Interviewer: One arginine on the target, an HxlR-family transcriptional regulator from Bacteroidota, touches both helices of our starting minibinder.

The target is: MKTNEYDTYSCPVGKTIGLISGRWKPIILYLIQHDINRFGLLQKRMPKISRKVLTEQLRDLENQGLIDREVRVSSYPQEVFYSLTEKGSSLRMLIDQIFNWGTVNILDEPSRKMAVDLLIDHH

The starting binder is: SEEKRILKAMAKEALAQVDALGEELEVLYDIEEENDTPEVRKAIDEVEKKDDGKMKLYEILEDMIEEA

Co-folded model of the target and the binder:
Amino acid sequence: MKTNEYDTYSCPVGKTIGLISGRWKPIILYLIQHDINRFGLLQKRMPKISRKVLTEQLRDLENQGLIDREVRVSSYPQEVFYSLTEKGSSLRMLIDQIFNWGTVNILDEPSRKMAVDLLIDHH
Amino acid sequence: SEEKRILKAMAKEALAQVDALGEELEVLYDIEEENDTPEVRKAIDEVEKKDDGKMKLYEILEDMIEEA
Repeated sequence: MKTNEYDTYSCPVGKTIGLISGRWKPIILYLIQHDINRFGLLQKRMPKISRKVLTEQLRDLENQGLIDREVRVSSYPQEVFYSLTEKGSSLRMLIDQIFNWGTVNILDEPSRKMAVDLLIDHH
Repeated sequence: SEEKRILKAMAKEALAQVDALGEELEVLYDIEEENDTPEVRKAIDEVEKKDDGKMKLYEILEDMIEEA
């Protein structure tokens, strides 16, 4: 009777997707791993996100143990960075593969160029 | 160049001020969640305006750095 109740909520695929689900969390993680890791820089790359939602998403990711907030106190002026934790860093390859798969299978040619250009710092 | 170095320092300062405004907004959004009043919303609007201004300054400085 109970053998058919093997809980799909225990499935690592489902659990992993749930951890980073939503419109913004995977995008935020992808940006942070590419050094787009300050509140203002994130907001600039995601103009559709409200500041309130961005604040909430960053807090959620921090509470999930995927990112840390770091204050660089030894520099003037003091700067606040978000960085991937060890747990968050272990997701790099997965997030990269999601990006690559979407680029090939979902985006048209102009959108592919735009997605890459939004990540590249022209400095 | 010395001009590019000065512009980079100004951009760094502007972005740090944006960081601080973001932290200030986090506190205000928490207050709003607990007690949504016109006074809290006005404070949020004022900080968001400052944030907009500093981010615009940062963007102008970045454009100047690229053109220098």

What surrounds that arginine?

Designer: Target R51 belongs to a basic surface with R38, K44, K52, R59 and R69, interspersed with nonpolar F39, L41, P77 and V80. All structures and binding effects here come from computation, not experiment. Each step mutates the reference, the best binder so far.

Interviewer: What does D to K at position 45 do?

Designer: The modelled interaction is essentially unchanged, so the reference stays. Neither side chain makes a lasting target contact from this spot on the second helix.

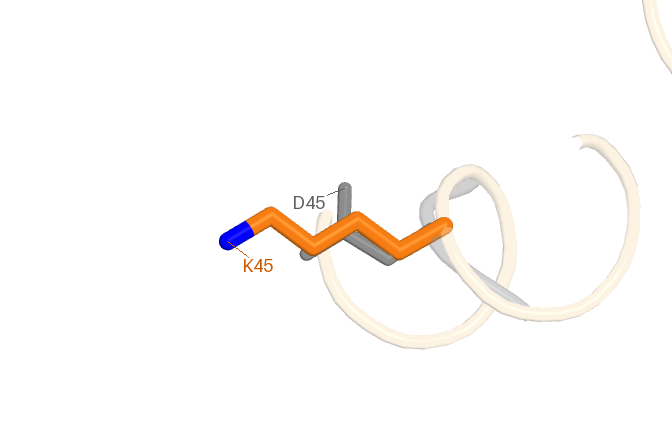
D to K at position 45, with the old side chain gray, the new one orange, and no target residue, otherwise blue, near enough to draw. The close-ups each come from a single predicted structure, whose polar contacts are dashed; only those that persist from model to model count as bonds in the text.

Interviewer: And E to F at position 13, E to K at position 33 and D to K at position 45 together?

Designer: That is computed to be favorable, and all three enter the reference. On the first helix, E13 touches target P77, whereas F13 lies against both Y76 and P77. Position 33 gives up a marginal contact with target K52, and position 45 stays clear. Ring packing is the likeliest explanation, though F13 is not tested alone.

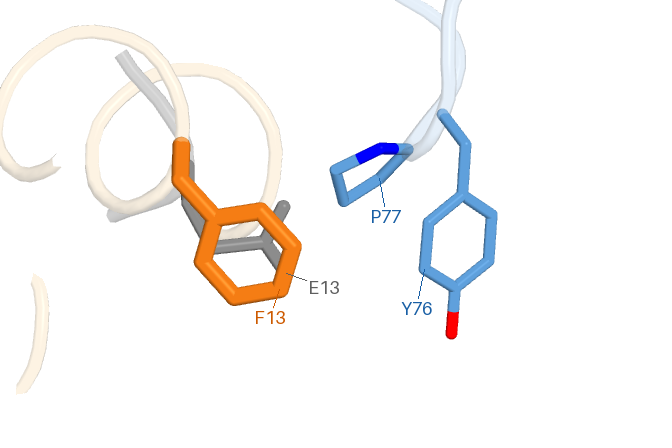
E to F at position 13, beside target Y76 and P77.

Interviewer: How about M to Y at position 55?

Designer: The modelled interaction gets much weaker. M55, on the second helix, rests against target G40 and K44, and the tyrosine variant has no reliable placement. A flexible chain probably fits beside that glycine where a rigid ring cannot.

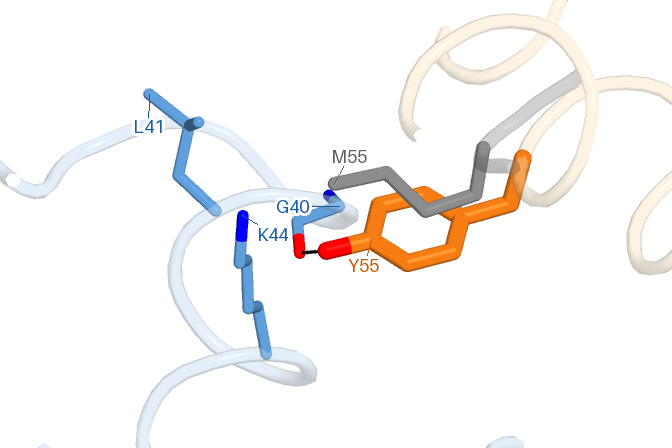
M to Y at position 55, near target G40, L41 and K44.

Interviewer: Take L to Y at position 15, D to L at position 19 and Y to K at position 58.

Designer: The set is computed to be unfavorable. Y15 keeps target L41 but loses R38. L19 packs against target R38, G40 and L41, giving up the aspartate's salt bridge to R38 and hydrogen bond to the V80 backbone. K58 leaves L41 and sits near the like-charged target K44. The binder shifts: its E23 takes over those polar bonds, while F13 and A16 leave the target loop around P77. No single mutation can be blamed.

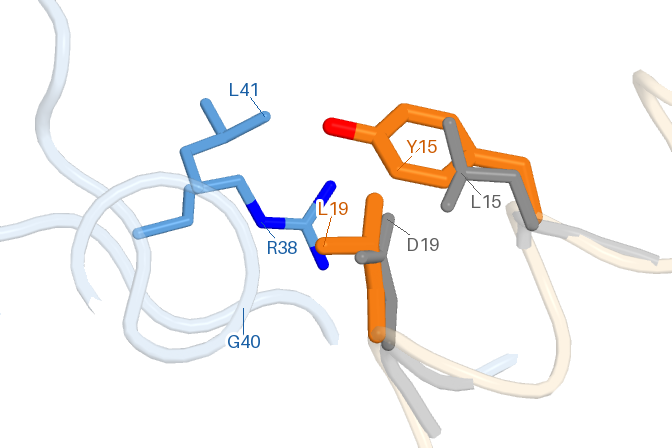
D to L at position 19 and L to Y at position 15, near target R38, G40 and L41, with the old binder laid onto the new pose.

Interviewer: What follows from D to R at position 51?

Designer: A far weaker modelled interaction, with no dependable pose. Binder D51 forms a salt bridge with target R51, so the swap presumably turns attraction into repulsion.

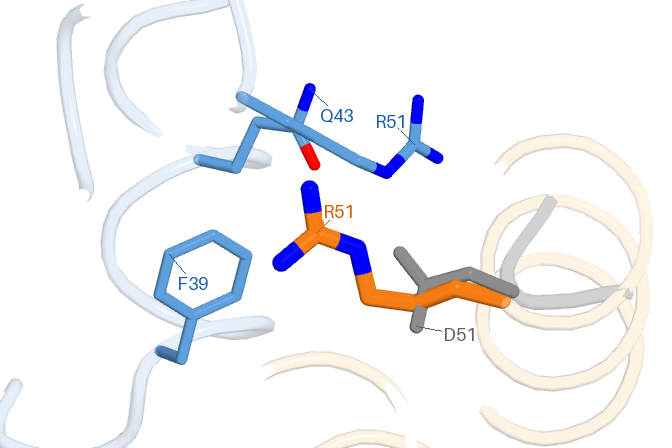
D to R at position 51, overlaid on the reference pose near target F39, Q43 and R51.

Interviewer: Suppose we combine K to R at position 12, Q to L at position 17 and M to D at position 55.

Designer: That is computed to be strongly unfavorable, and the docking becomes uncertain. In the reference, K12 only grazes target E79 and Q17 has no stable contact. I suspect the loss of methionine packing on target G40 and K44, but the mutations are not separated.

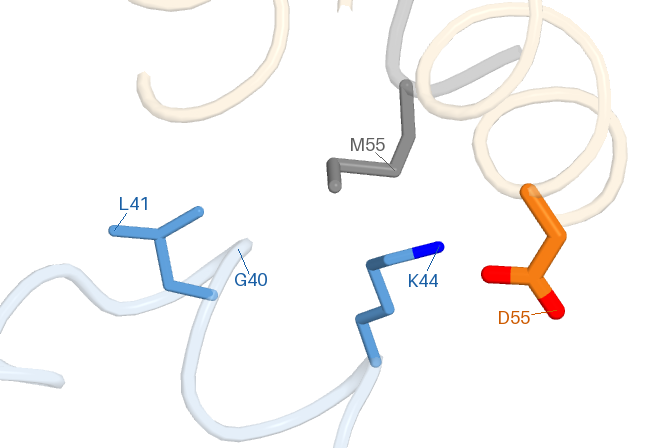
M to D at position 55, overlaid on the reference pose near target G40, L41 and K44.

Interviewer: What about D to E at position 19, E to D at position 23 and M to F at position 55?

Designer: The modelled interaction weakens sharply, leaving no trustworthy pose. The acids keep their charge but change their reach, D19 toward target R38 and V80, and E23 toward R69 and V80. Position 55 again receives a ring. Any of these could be responsible.

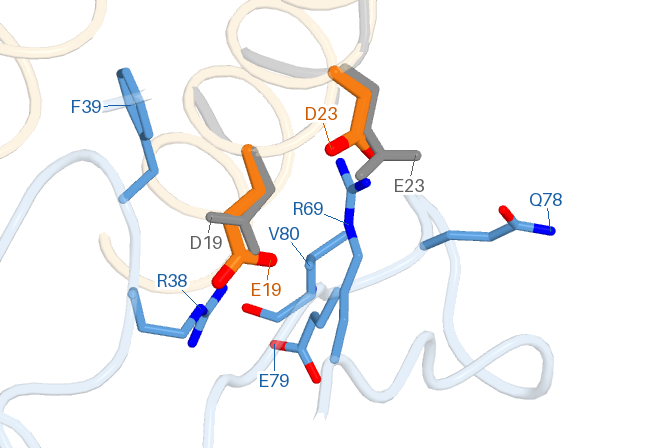
D to E at position 19 and E to D at position 23, overlaid on the reference pose near target R38, R69 and V80.

Interviewer: And L to D at position 15?

Designer: It is computed to be very unfavorable, with no settled placement. L15 covers target R38 and L41. An acid might seem to suit the arginine, but this spot apparently needs nonpolar bulk.

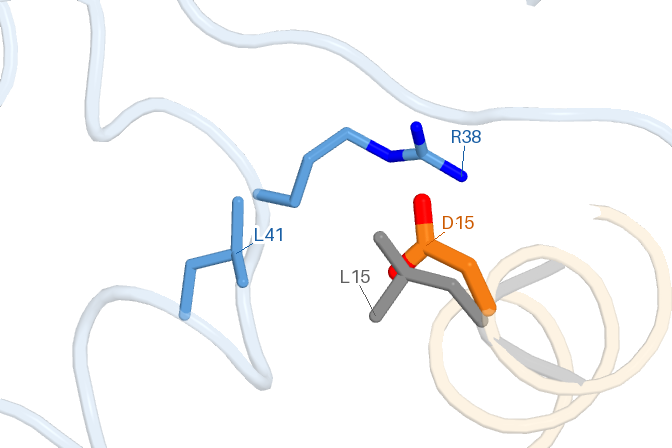
L to D at position 15, overlaid on the reference pose near target R38 and L41.

Interviewer: How does Y to L at position 58 fare?

Designer: The modelled interaction gets weaker. Y58 reaches target L41, and the shorter leucine does not. Binder M55 gains target Q43 and binder E62 pairs with K44, but binder Y29 loses target R51. The new contacts seem not to compensate.

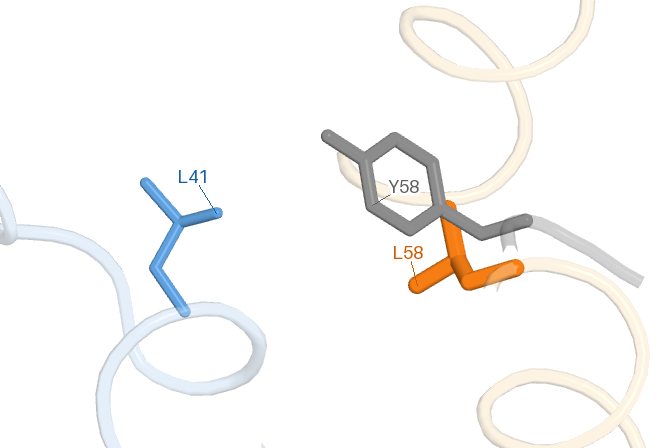
Y to L at position 58, beside target L41.

Interviewer: Consider V to A at position 18, Y to W at position 29 and E to W at position 32.

Designer: Together they are computed to be highly unfavorable, and no pose is convincing. In the reference, V18 brushes target G40, Y29 lies across R51, K52 and T55, and E32 pairs with K52. The tryptophans may crowd this patch while removing a salt bridge.

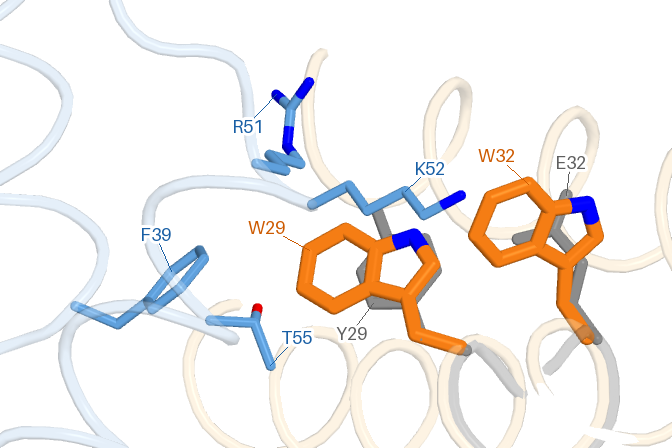
Y to W at position 29 and E to W at position 32, overlaid on the reference pose near target R51, K52 and T55.

Interviewer: Now K to R at position 12, L to M at position 15 and E to D at position 26?

Designer: The modelled interaction becomes far weaker, with the placement in doubt. E26 touches target T55 and bridges to R59 and R69, which aspartate may be too short to do. But L15's packing on target R38 and L41 is also at stake, as is the peripheral K12, so the cause stays open.

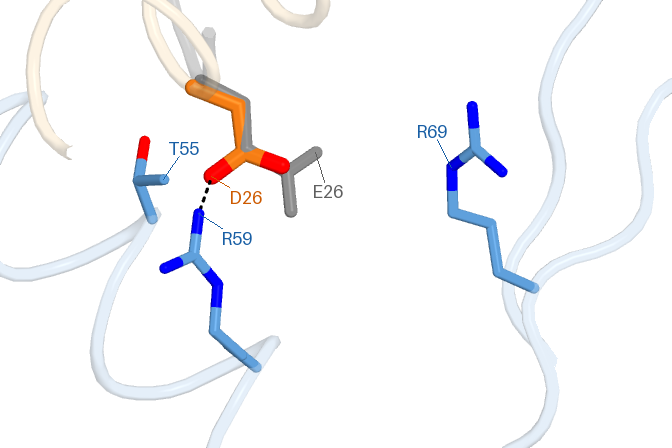
E to D at position 26, near target T55, R59 and R69.

Interviewer: What does D to E at position 19 do alone?

Designer: It is computed to be severely unfavorable, and no reliable pose emerges. D19 binds both target R38 and the V80 backbone, a geometry that an extra methylene probably spoils. This mutation could by itself account for the earlier step containing it.

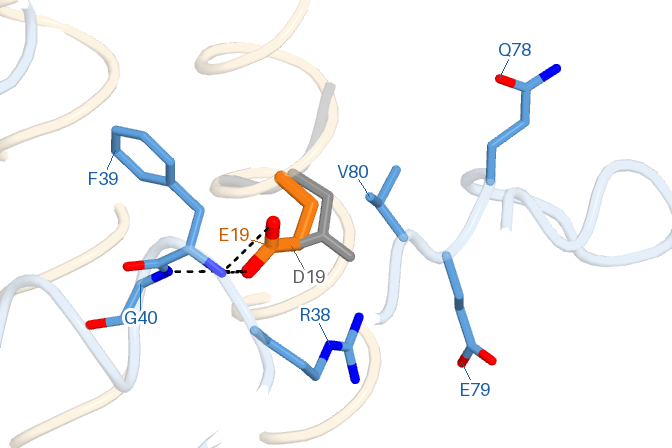
D to E at position 19, near target R38, F39 and V80.

Interviewer: And D to Y at position 51?

Designer: The modelled interaction gets stronger, making this the reference. Tyrosine gives up the salt bridge but packs against target R51 and F39, while binder E48 picks up a salt bridge to that arginine. The site seems to gain ring packing while keeping its charge satisfied.

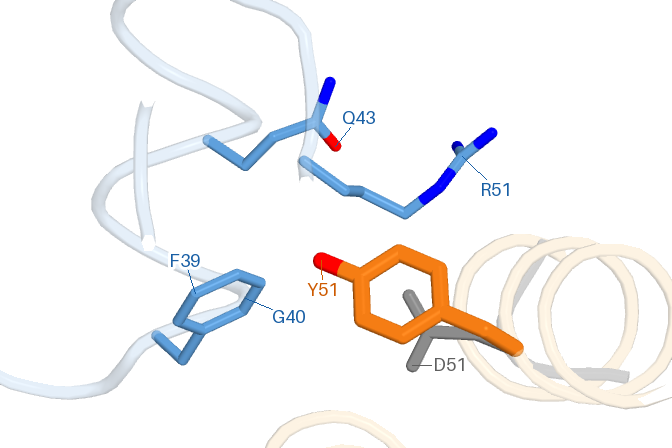
D to Y at position 51, near target F39, Q43 and R51.

Interviewer: Then E to D at position 32, Y to N at position 51 and D to H at position 52?

Designer: That step is computed to be markedly unfavorable, with no credible docking. It shortens the partner of target K52, removes the ring beside F39 and takes an acid from target R51. Their separate costs are unknown.

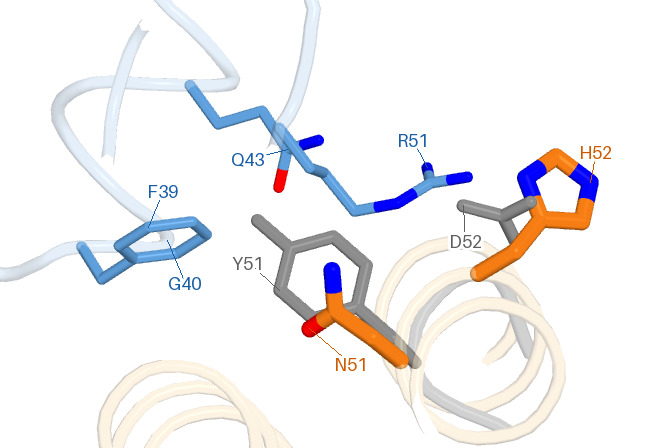
Y to N at position 51 and D to H at position 52, near target F39, Q43 and R51.

Interviewer: What happens with only E to D at position 23?

Designer: The modelled interaction gets much weaker. Aspartate keeps the salt bridge to target R69 but loses the packing on V80, suggesting that charge is not enough here.

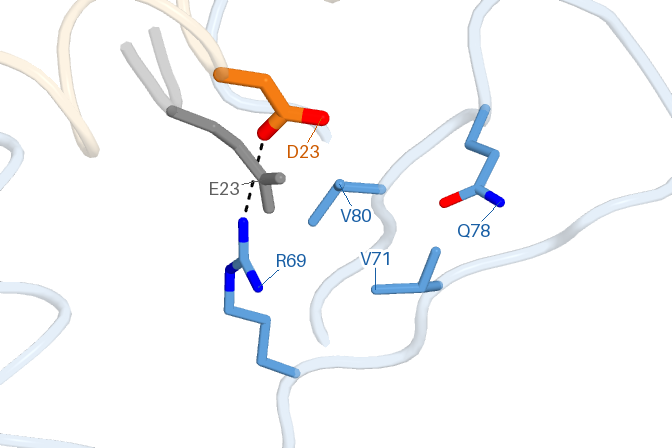
E to D at position 23, near target R69 and V80.

Interviewer: How about F to Y at position 13?

Designer: It is computed to be about neutral, so F13 stays. In the current reference, phenylalanine touches target P77. Tyrosine also reaches Y76, without evident benefit.

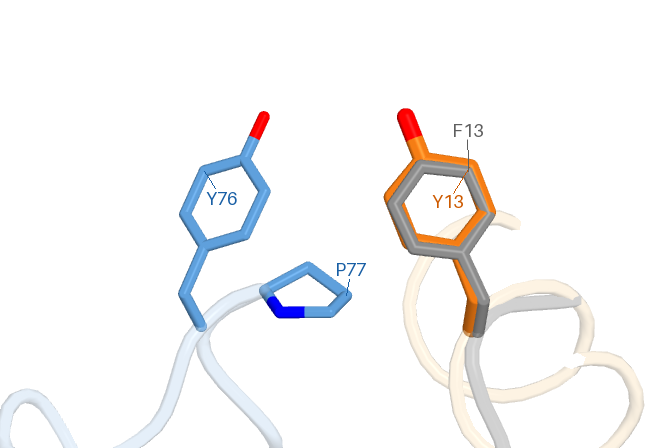
F to Y at position 13, beside target Y76 and P77.

Interviewer: And E to L at position 23?

Designer: That is computed to be favorable and is carried forward. Leucine drops the salt bridge to target R69 but keeps the packing on V80. Taken with the aspartate result, this implies that covering the valine matters more than pairing with the arginine.

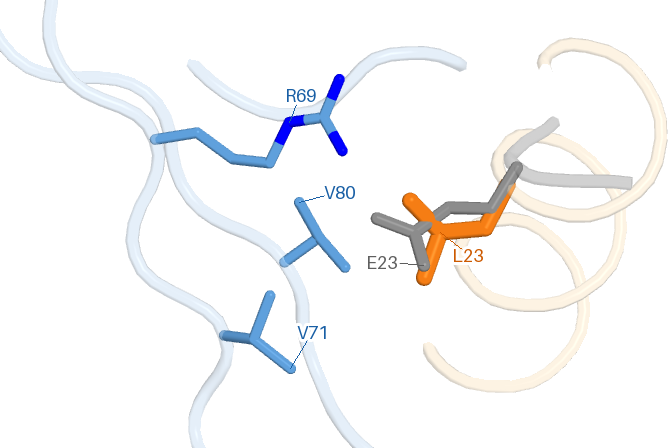
E to L at position 23, near target R69, V71 and V80.

Interviewer: Which design comes out best?

Designer: This last reference, carrying F13, L23, K33, K45 and Y51. Its modelled interaction is far stronger than the start's, and its predicted interface is confident.

Its sequence is: SEEKRILKAMAKFALAQVDALGLELEVLYDIEKENDTPEVRKAIKEVEKKYDGKMKLYEILEDMIEEA

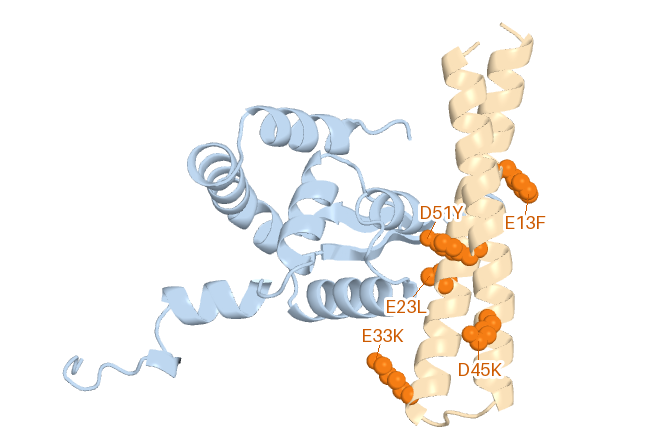
The final complex, target pale blue and binder pale orange, with side chains that differ from the start as orange spheres.

Interviewer: So what does this target want from a binder?

Designer: The predictions favor well-placed acids among nonpolar contacts. They keep aspartate at binder position 19 for target R38 and the V80 backbone. Binder E26 and D30 serve target R59, E32 serves K52, and E48 and D52 serve R51, although these are not tested singly.

For packing, they favor L15 and Y58 on target L41, L23 on V80, M55 beside G40, and Y51 against F39 and R51. An aromatic at position 13 lies on target P77, and binder Y29 spans R51, K52 and T55.

They disfavor arginine at position 51, aspartate at 15 or 23, tyrosine at 55 and leucine at 58. Even glutamate at 19 is costly, so the right charge also needs the right reach.